# Fitting a nanobody to an AlpA family regulator

How does a binder hold a surface that mixes nonpolar side chains, exposed backbone and charged groups? Burying the first is usually favorable, but the others need partners to replace the water they lose. That is the problem posed by this site of helices and loops on an AlpA family transcriptional regulator from *Simplicispira suum*.

Target sequence: MKSHPPEPPSRPITSFPPGALVRTSDICRDPRRGYAGILPIDRSTWHRWVKSGKAPAGRCLAGTSTRVWEIEVVRSLGTMQ

Starting nanobody: QVQLQESGGGLVQAGGSLRLSCAASRSFSKGYTINWYRQPPGMQRELVATITYAGNTFYADSVKGRFTISRDRARNTVYLQMNSLKPEDTGVYYCNAAVASAEGDEVKEYWGQGTQVTVSS

The two are predicted to dock like this:
Amino acid sequence: MKSHPPEPPSRPITSFPPGALVRTSDICRDPRRGYAGILPIDRSTWHRWVKSGKAPAGRCLAGTSTRVWEIEVVRSLGTMQ
Amino acid sequence: QVQLQESGGGLVQAGGSLRLSCAASRSFSKGYTINWYRQPPGMQRELVATITYAGNTFYADSVKGRFTISRDRARNTVYLQMNSLKPEDTGVYYCNAAVASAEGDEVKEYWGQGTQVTVSS
């Protein structure tokens, strides 16, 4: 398979201790890679939650364009009704 | 551009309460998230509380049950009600607004200047 843009590796869920910062590729499922995600949602759903204000905007990791969220915030969204 | 101004800090005895305010120069839109951070003496700044446009709130474990973030849309102001204060809550409290771009690729952040909270035993 070809990969033109760099493919960010997803980290195992066990690598997220309290206070960990996570990115979209950690949060969302990806069936193409067999990754379940912290939440059982795809990237388009996560982006829609951010745009609608269901999820926080996140912040850029210092000196990069990588958007991150606190793991505790992401887990809290998974338990909301 | 949005400008943020914190107020409401001060000296309080342990067990006391304070309400911090974060006044914004314009109304918040869907892309905005408002955060409170704090920086304890000699330590790194840490996230305390978050409120999203939709009104979803999130708290650090160390403040759950004691602190409440809320919003007054008419005044373009976000509040942090801090109850049952402890000496370890001492620090400079910063208001932060984070806004995602329409494309979702970028986040712009705006910071207030901070307000000192000191909790004496």
């Amino acid at each position: 398979m070809k990969s033109h843009p760099p493919e960010p590796p997803s980290r195992p869920i066990t690598s997220f201790p309290p206070g960990a910062l996570v990115r979209t590729s950690d949060i969302c499922r990806d069936p193409r890679r067999g990754y379940a995600g912290i939440l059982p949602i795809d990237r388009s759903t996560w982006h829609r939650w951010v745009k609608s204000g269901k999820a926080p905007a996140g912040r850029c990791l210092a000196g990069t364009s990588t958007r991150v969220w606190e793991i505790e915030v992401v887990r809290s969204l998974g338990t909301m009704q | 551009q949005v400008q943020l101004q914190e107020s409401g800090g001060g000296l309080v005895q342990a067990g006391g309460s304070l309400r911090l305010s974060c006044a914004a120069s314009r109304s918040f839109s869907k892309g905005y998230t408002i955060n409170w951070y704090r920086q304890p003496p000699g330590m790194q700044r840490e996230l305390v509380a978050t409120i999203t446009y939709a009104g979803n709130t999130f708290y650090a474990d160390s403040v759950k049950g004691r602190f409440t973030i809320s919003r007054d849309r008419a005044r373009n102001t976000v509040y942090l009600q801090m109850n049952s204060l402890k000496p370890e809550d001492t620090g400079v409290y910063y208001c932060n607004a984070a806004v995602a771009s329409a494309e979702g690729d970028e986040v712009k952040e705006y910071w207030g200047q901070g307000t000192q909270v000191t909790v004496s035993s």

All structures and outcomes here come from computed predictions of the interface, not from measurements. Numbering is sequential along each chain, with no antibody scheme. Mutations are always in the binder, and each design is compared with its parent, the best design so far.

## A54→P and F58→W

In CDR2, A54 makes a backbone hydrogen bond with target G53, and F58 rests on target P56, V73, S76, L77 and M80. What do proline and tryptophan do here?

The design is predicted to bind far worse and has no reliable pose. Proline lacks a backbone NH and tryptophan may crowd the patch, so either could be responsible.

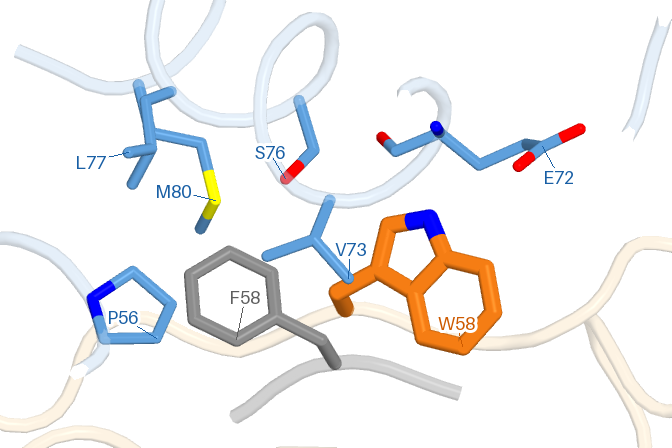
F58→W, old side chain gray and new orange, with target residues including P56, V73 and L77 in blue. Only one of the repeated predictions is pictured each time, with dashes for its possible hydrogen bonds; the description keeps to bonds found in a majority of the models.

## T33→S

T33 in CDR1 touches target P56 and hydrogen-bonds to the target's A57 backbone. Does its methyl group matter?

The prediction is essentially unchanged, and the parent stays. Serine keeps both contacts, suggesting that the methyl adds little.

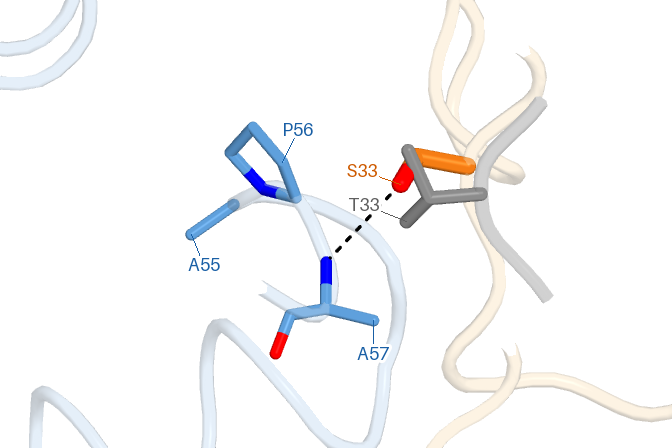
T33→S beside target A55, P56 and A57.

## N56→Y

Binder N56 hydrogen-bonds to the backbone of target K54 and touches target M80. How does an aromatic ring compare?

It comes out about level in the prediction and is not kept. Tyrosine lies against both residues, perhaps making up in packing for the lost bond.

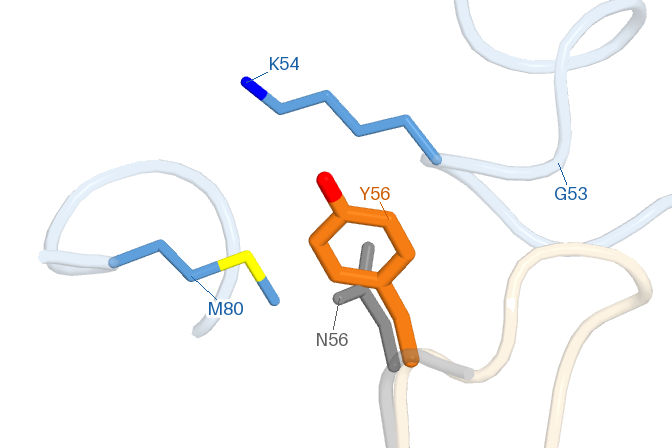
N56→Y with target G53, K54 and M80.

## N56→D and D105→E

N56 bonds to the target's K54 backbone, while D105 in CDR3 grazes target S65 and R67. What if the first becomes acidic and the second longer?

The pair is computed to be unfavorable, with no dependable pose. Aspartate cannot donate a side-chain hydrogen bond to a backbone carbonyl, a possible cause, though D105→E may contribute.

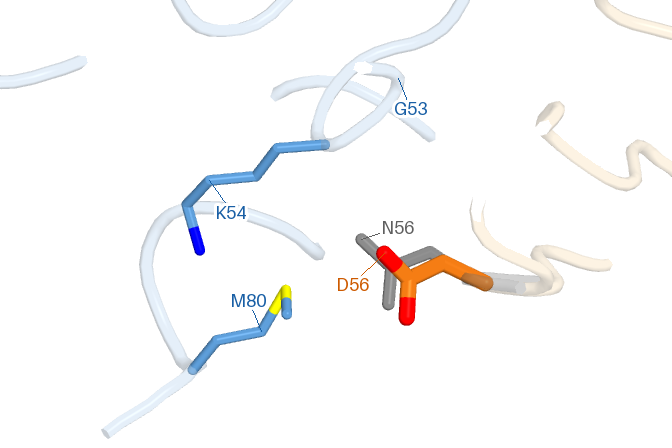
N56→D near target G53, K54 and M80.

## V99→R and S101→D

In CDR3, V99 only brushes target A57, and S101 has no lasting contact. What happens when both become charged?

This design is predicted to bind better and becomes the parent. Neither residue gains a contact, so direct interactions do not explain the result. Elsewhere, binder Y37 gains a hydrogen bond to target E70, and binder T52 and A54 settle against target G53, though A54 loses its backbone bond. The nanobody may sit a little differently.

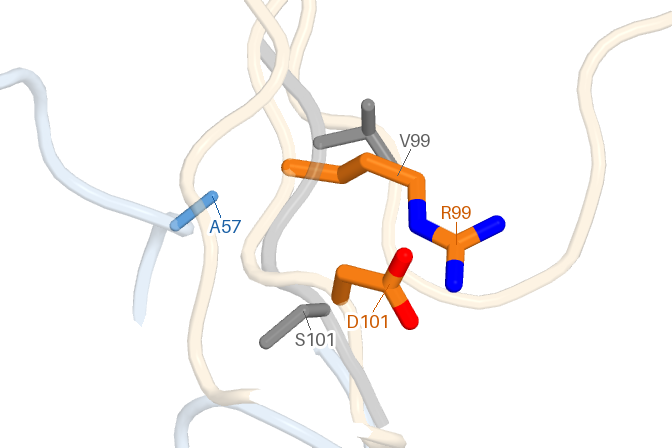
V99→R and S101→D with target A57.

## N96→Q and A100→V

Binder N96 skims target R59, and binder A100 skims target A57 and R67. How do larger side chains fare?

They come out behind in the prediction. V100 reaches target V50 and R67, but Q96 has no stable contact. The added packing apparently fails to offset a cost from one mutation or both.

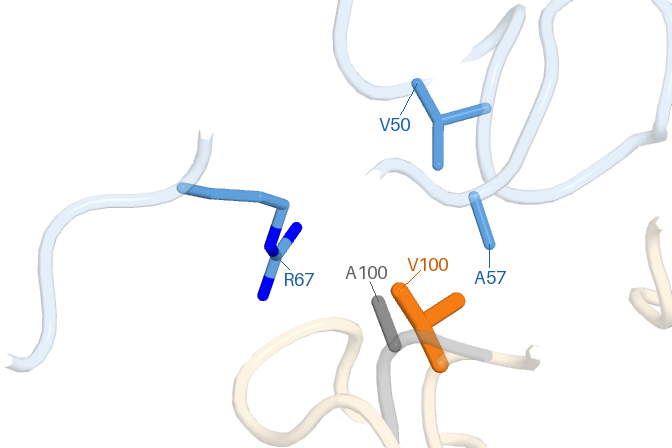
A100→V among target V50, A57 and R67.

## F58→I and E109→Y

Binder F58 covers target P56, V73, S76 and L77, while E109 in CDR3 forms a salt bridge with target R59. What follows from replacing both?

Predicted binding is far worse, and no trustworthy pose emerges. Losing the ring, the charge pair or both could account for it.

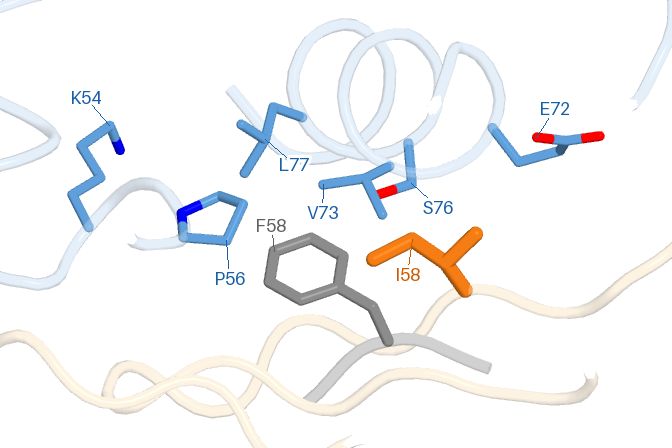
F58→I facing target P56, V73, S76 and L77.

## A54→V and A102→D

Binder A54 sits against target G53, and A102 in CDR3 has no regular partner. What do valine and aspartate change?

The design comes out ahead in the prediction, and both mutations carry forward. V54 stays on target G53, whose backbone gains a hydrogen bond from binder N56, while binder E109 loses its packing on target R59. D102 lightly touches target K51. A snugger CDR2 or attraction to that lysine may help, but the two are not separated.

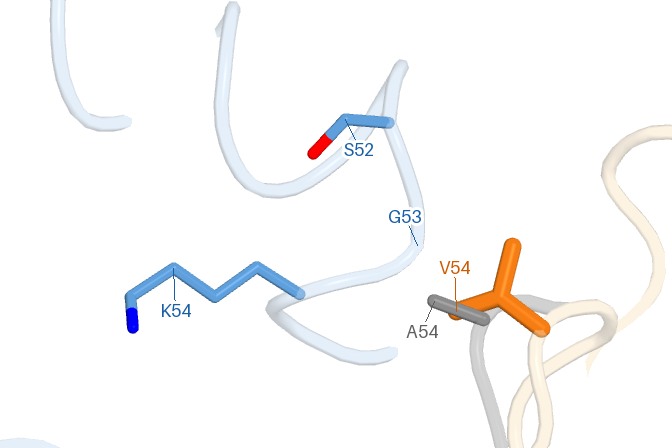
A54→V beside target S52, G53 and K54.

## F58→I and R99→Q

Binder F58 spans the patch around target P56 and L77, and binder R99 grazes target A57 and R67. What if isoleucine is paired with a neutral residue at 99?

The combination is computed to be strongly unfavorable. I58 touches target V73, S76 and M80 but misses P56 and L77, and CDR2 contacts rearrange. Q99 still grazes target A57. Isoleucine probably cannot cover what the flat ring does, although the lost charge may also matter.

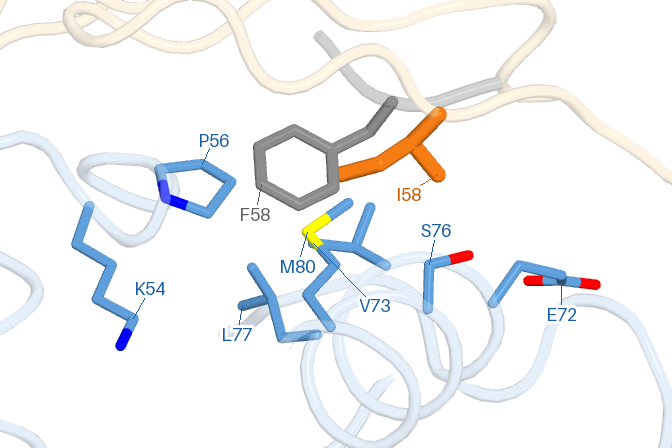
F58→I with target P56, V73, S76, L77 and M80.

## T52→S and R99→T

Binder T52 hydrogen-bonds to the target's G53 backbone and nestles against G53 and P56. Binder R99 only just reaches target A57 and R67. How do smaller hydroxyl residues compare?

They fall far behind in the prediction, leaving the pose uncertain. The threonine methyl at 52 may supply packing and orient the hydroxyl, but R99→T could equally be the cause.

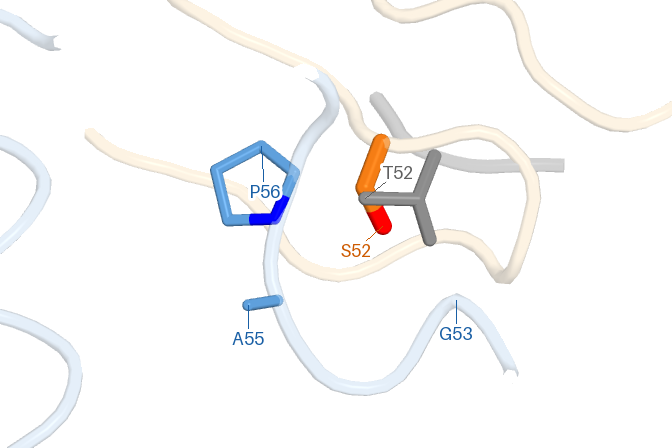
T52→S near target G53, A55 and P56.

## Y53→F

Binder Y53 leans on target G53. What does removing its hydroxyl do?

Phenylalanine is predicted to bind better and joins the parent. Its ring lies along target K51, S52 and G53. Without a hydroxyl to keep solvated, it can probably settle closer to this helix end.

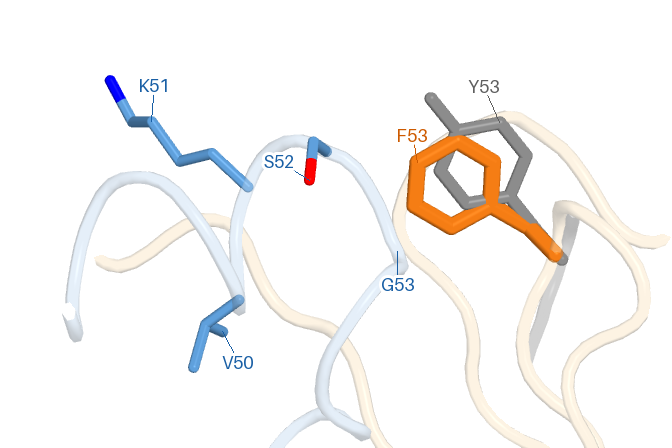
Y53→F alongside target V50, K51, S52 and G53.

## V54→Q and F58→N

Binder V54 meets target G53, and binder F58 meets target P56, V73, S76 and L77. How do polar amides fare in their place?

The design is predicted to bind much worse and cannot be placed with confidence. Small, polar asparagine likely suits the largely nonpolar patch poorly, though glutamine's share is unknown.

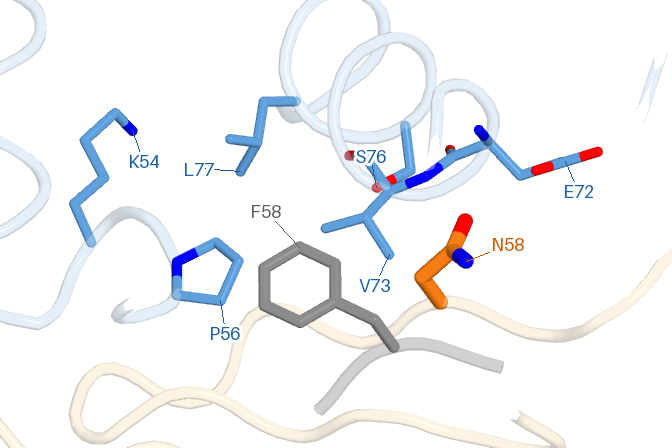
F58→N opposite target P56, V73, S76 and L77.

## N96→F and A98→S

Binder N96 has only glancing contact with target R59, as binder A98 does with target A57, G58 and R59. What comes of adding a ring and a hydroxyl?

The pair is computed to be favorable, giving a new parent. F96 packs against target R59, and S98 hydrogen-bonds to the target's G58 backbone. Binder E109 gains a bond to the target's C60 backbone, while binder Y37 stops packing on R59. Aromatic faces suit arginine and serine fits close to backbone, so either mutation may contribute.

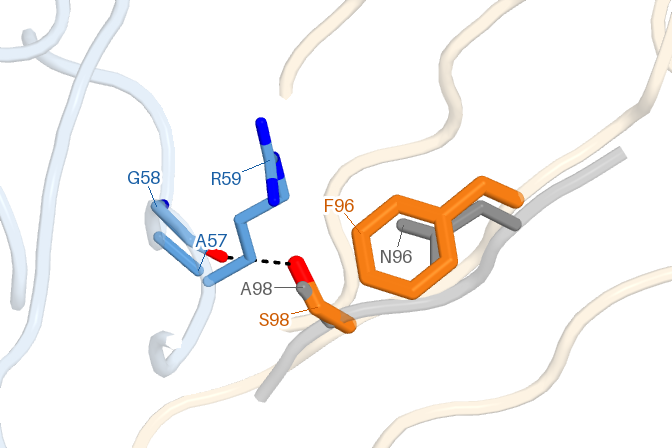
N96→F and A98→S with target A57, G58 and R59.

## F53→L and F96→W

Binder F53 now rests on target S52 and G53, and binder F96 on target R59. What if one ring is removed and the other enlarged?

The design comes out far behind in the prediction. L53 holds no steady contact, whereas W96 remains on the arginine. Lost packing at 53 is a plausible cause, but tryptophan's bulk is not ruled out.

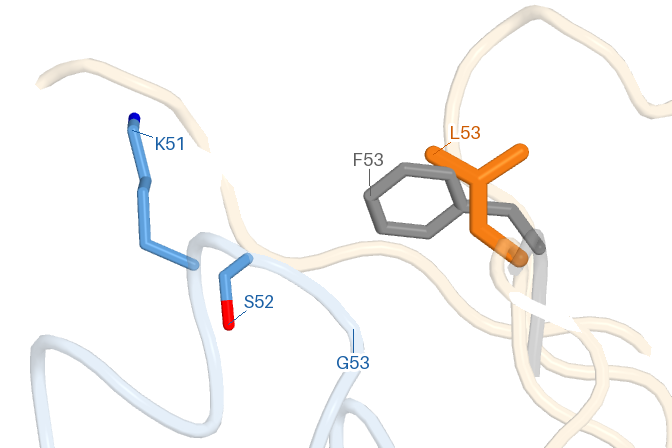
F53→L near target K51, S52 and G53.

## N56→H and Y59→G

Binder N56 bonds to the target's K54 backbone, and binder Y59 brushes target E72. What effect do histidine and glycine have?

Predicted binding is worse. H56 touches K54 without the bond, and G59 has no persistent contact. Since tyrosine at 56 gives up the same bond without penalty in an earlier parent, glycine loosening CDR2 may be the likelier explanation.

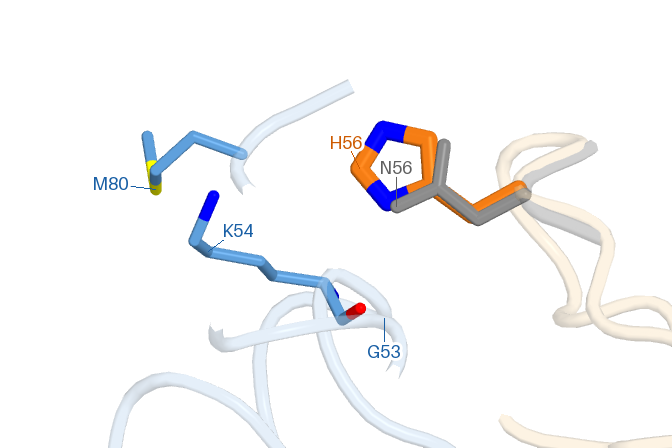
N56→H beside target G53, K54 and M80.

## V54→T and F96→Y

Binder V54 contacts target G53, and binder F96 contacts target R59. What does a hydroxyl at each position bring?

The change is computed to be strongly unfavorable. Both contacts persist, and binder T54 and N56 gain hydrogen bonds to the target's G53 backbone, while binder E109 stops packing on R59. These shifts do not readily explain so large a drop; stripping water from the hydroxyls may be costly.

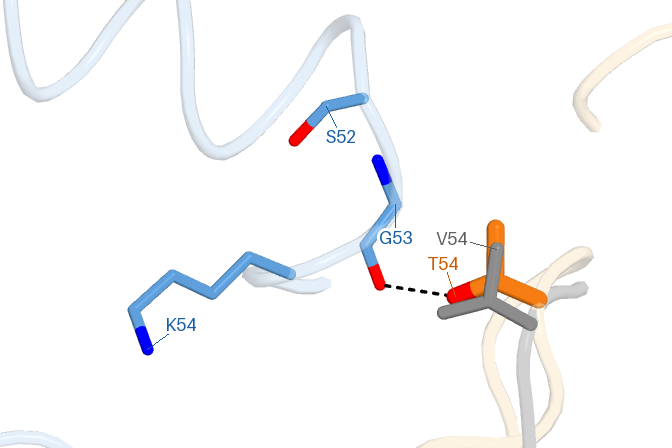
V54→T with target S52, G53 and K54.

## The resulting nanobody

The best design carries Y53→F, A54→V, N96→F, A98→S, V99→R, S101→D and A102→D. It is predicted to bind far better than the start, with a confidently modelled interface.

Its sequence: QVQLQESGGGLVQAGGSLRLSCAASRSFSKGYTINWYRQPPGMQRELVATITFVGNTFYADSVKGRFTISRDRARNTVYLQMNSLKPEDTGVYYCFASRADDEGDEVKEYWGQGTQVTVSS

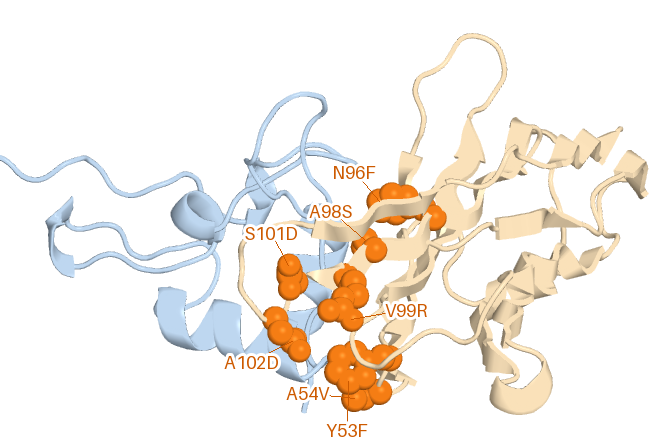
The final complex, target pale blue and binder pale orange, with side chains that differ from the start as orange spheres.

## What does this target want from a binder?

The predictions favor phenylalanine at binder position 58, over target P56, V73, S76 and L77; at 53, against target S52 and G53; and at 96, against target R59. Only the gain at 53 is isolated by a single mutation.

Around these rings, they favor compact polar side chains that bond to backbone: binder T33, T52, N56 and S98 meet target A57, G53, K54 and G58, respectively. Serine at 33 and tyrosine at 56 are tolerated. Binder V54 adds nonpolar packing on target G53, framework Y37 and L47 engage target E70, and binder V107 and E109 hold the target's R59–C60 stretch.

The predictions argue against replacing F58, removing the ring at 53, enlarging F96 or giving up R99, although each warning rests on paired mutations. Extra contacts or hydrogen bonds alone do not ensure better predicted binding.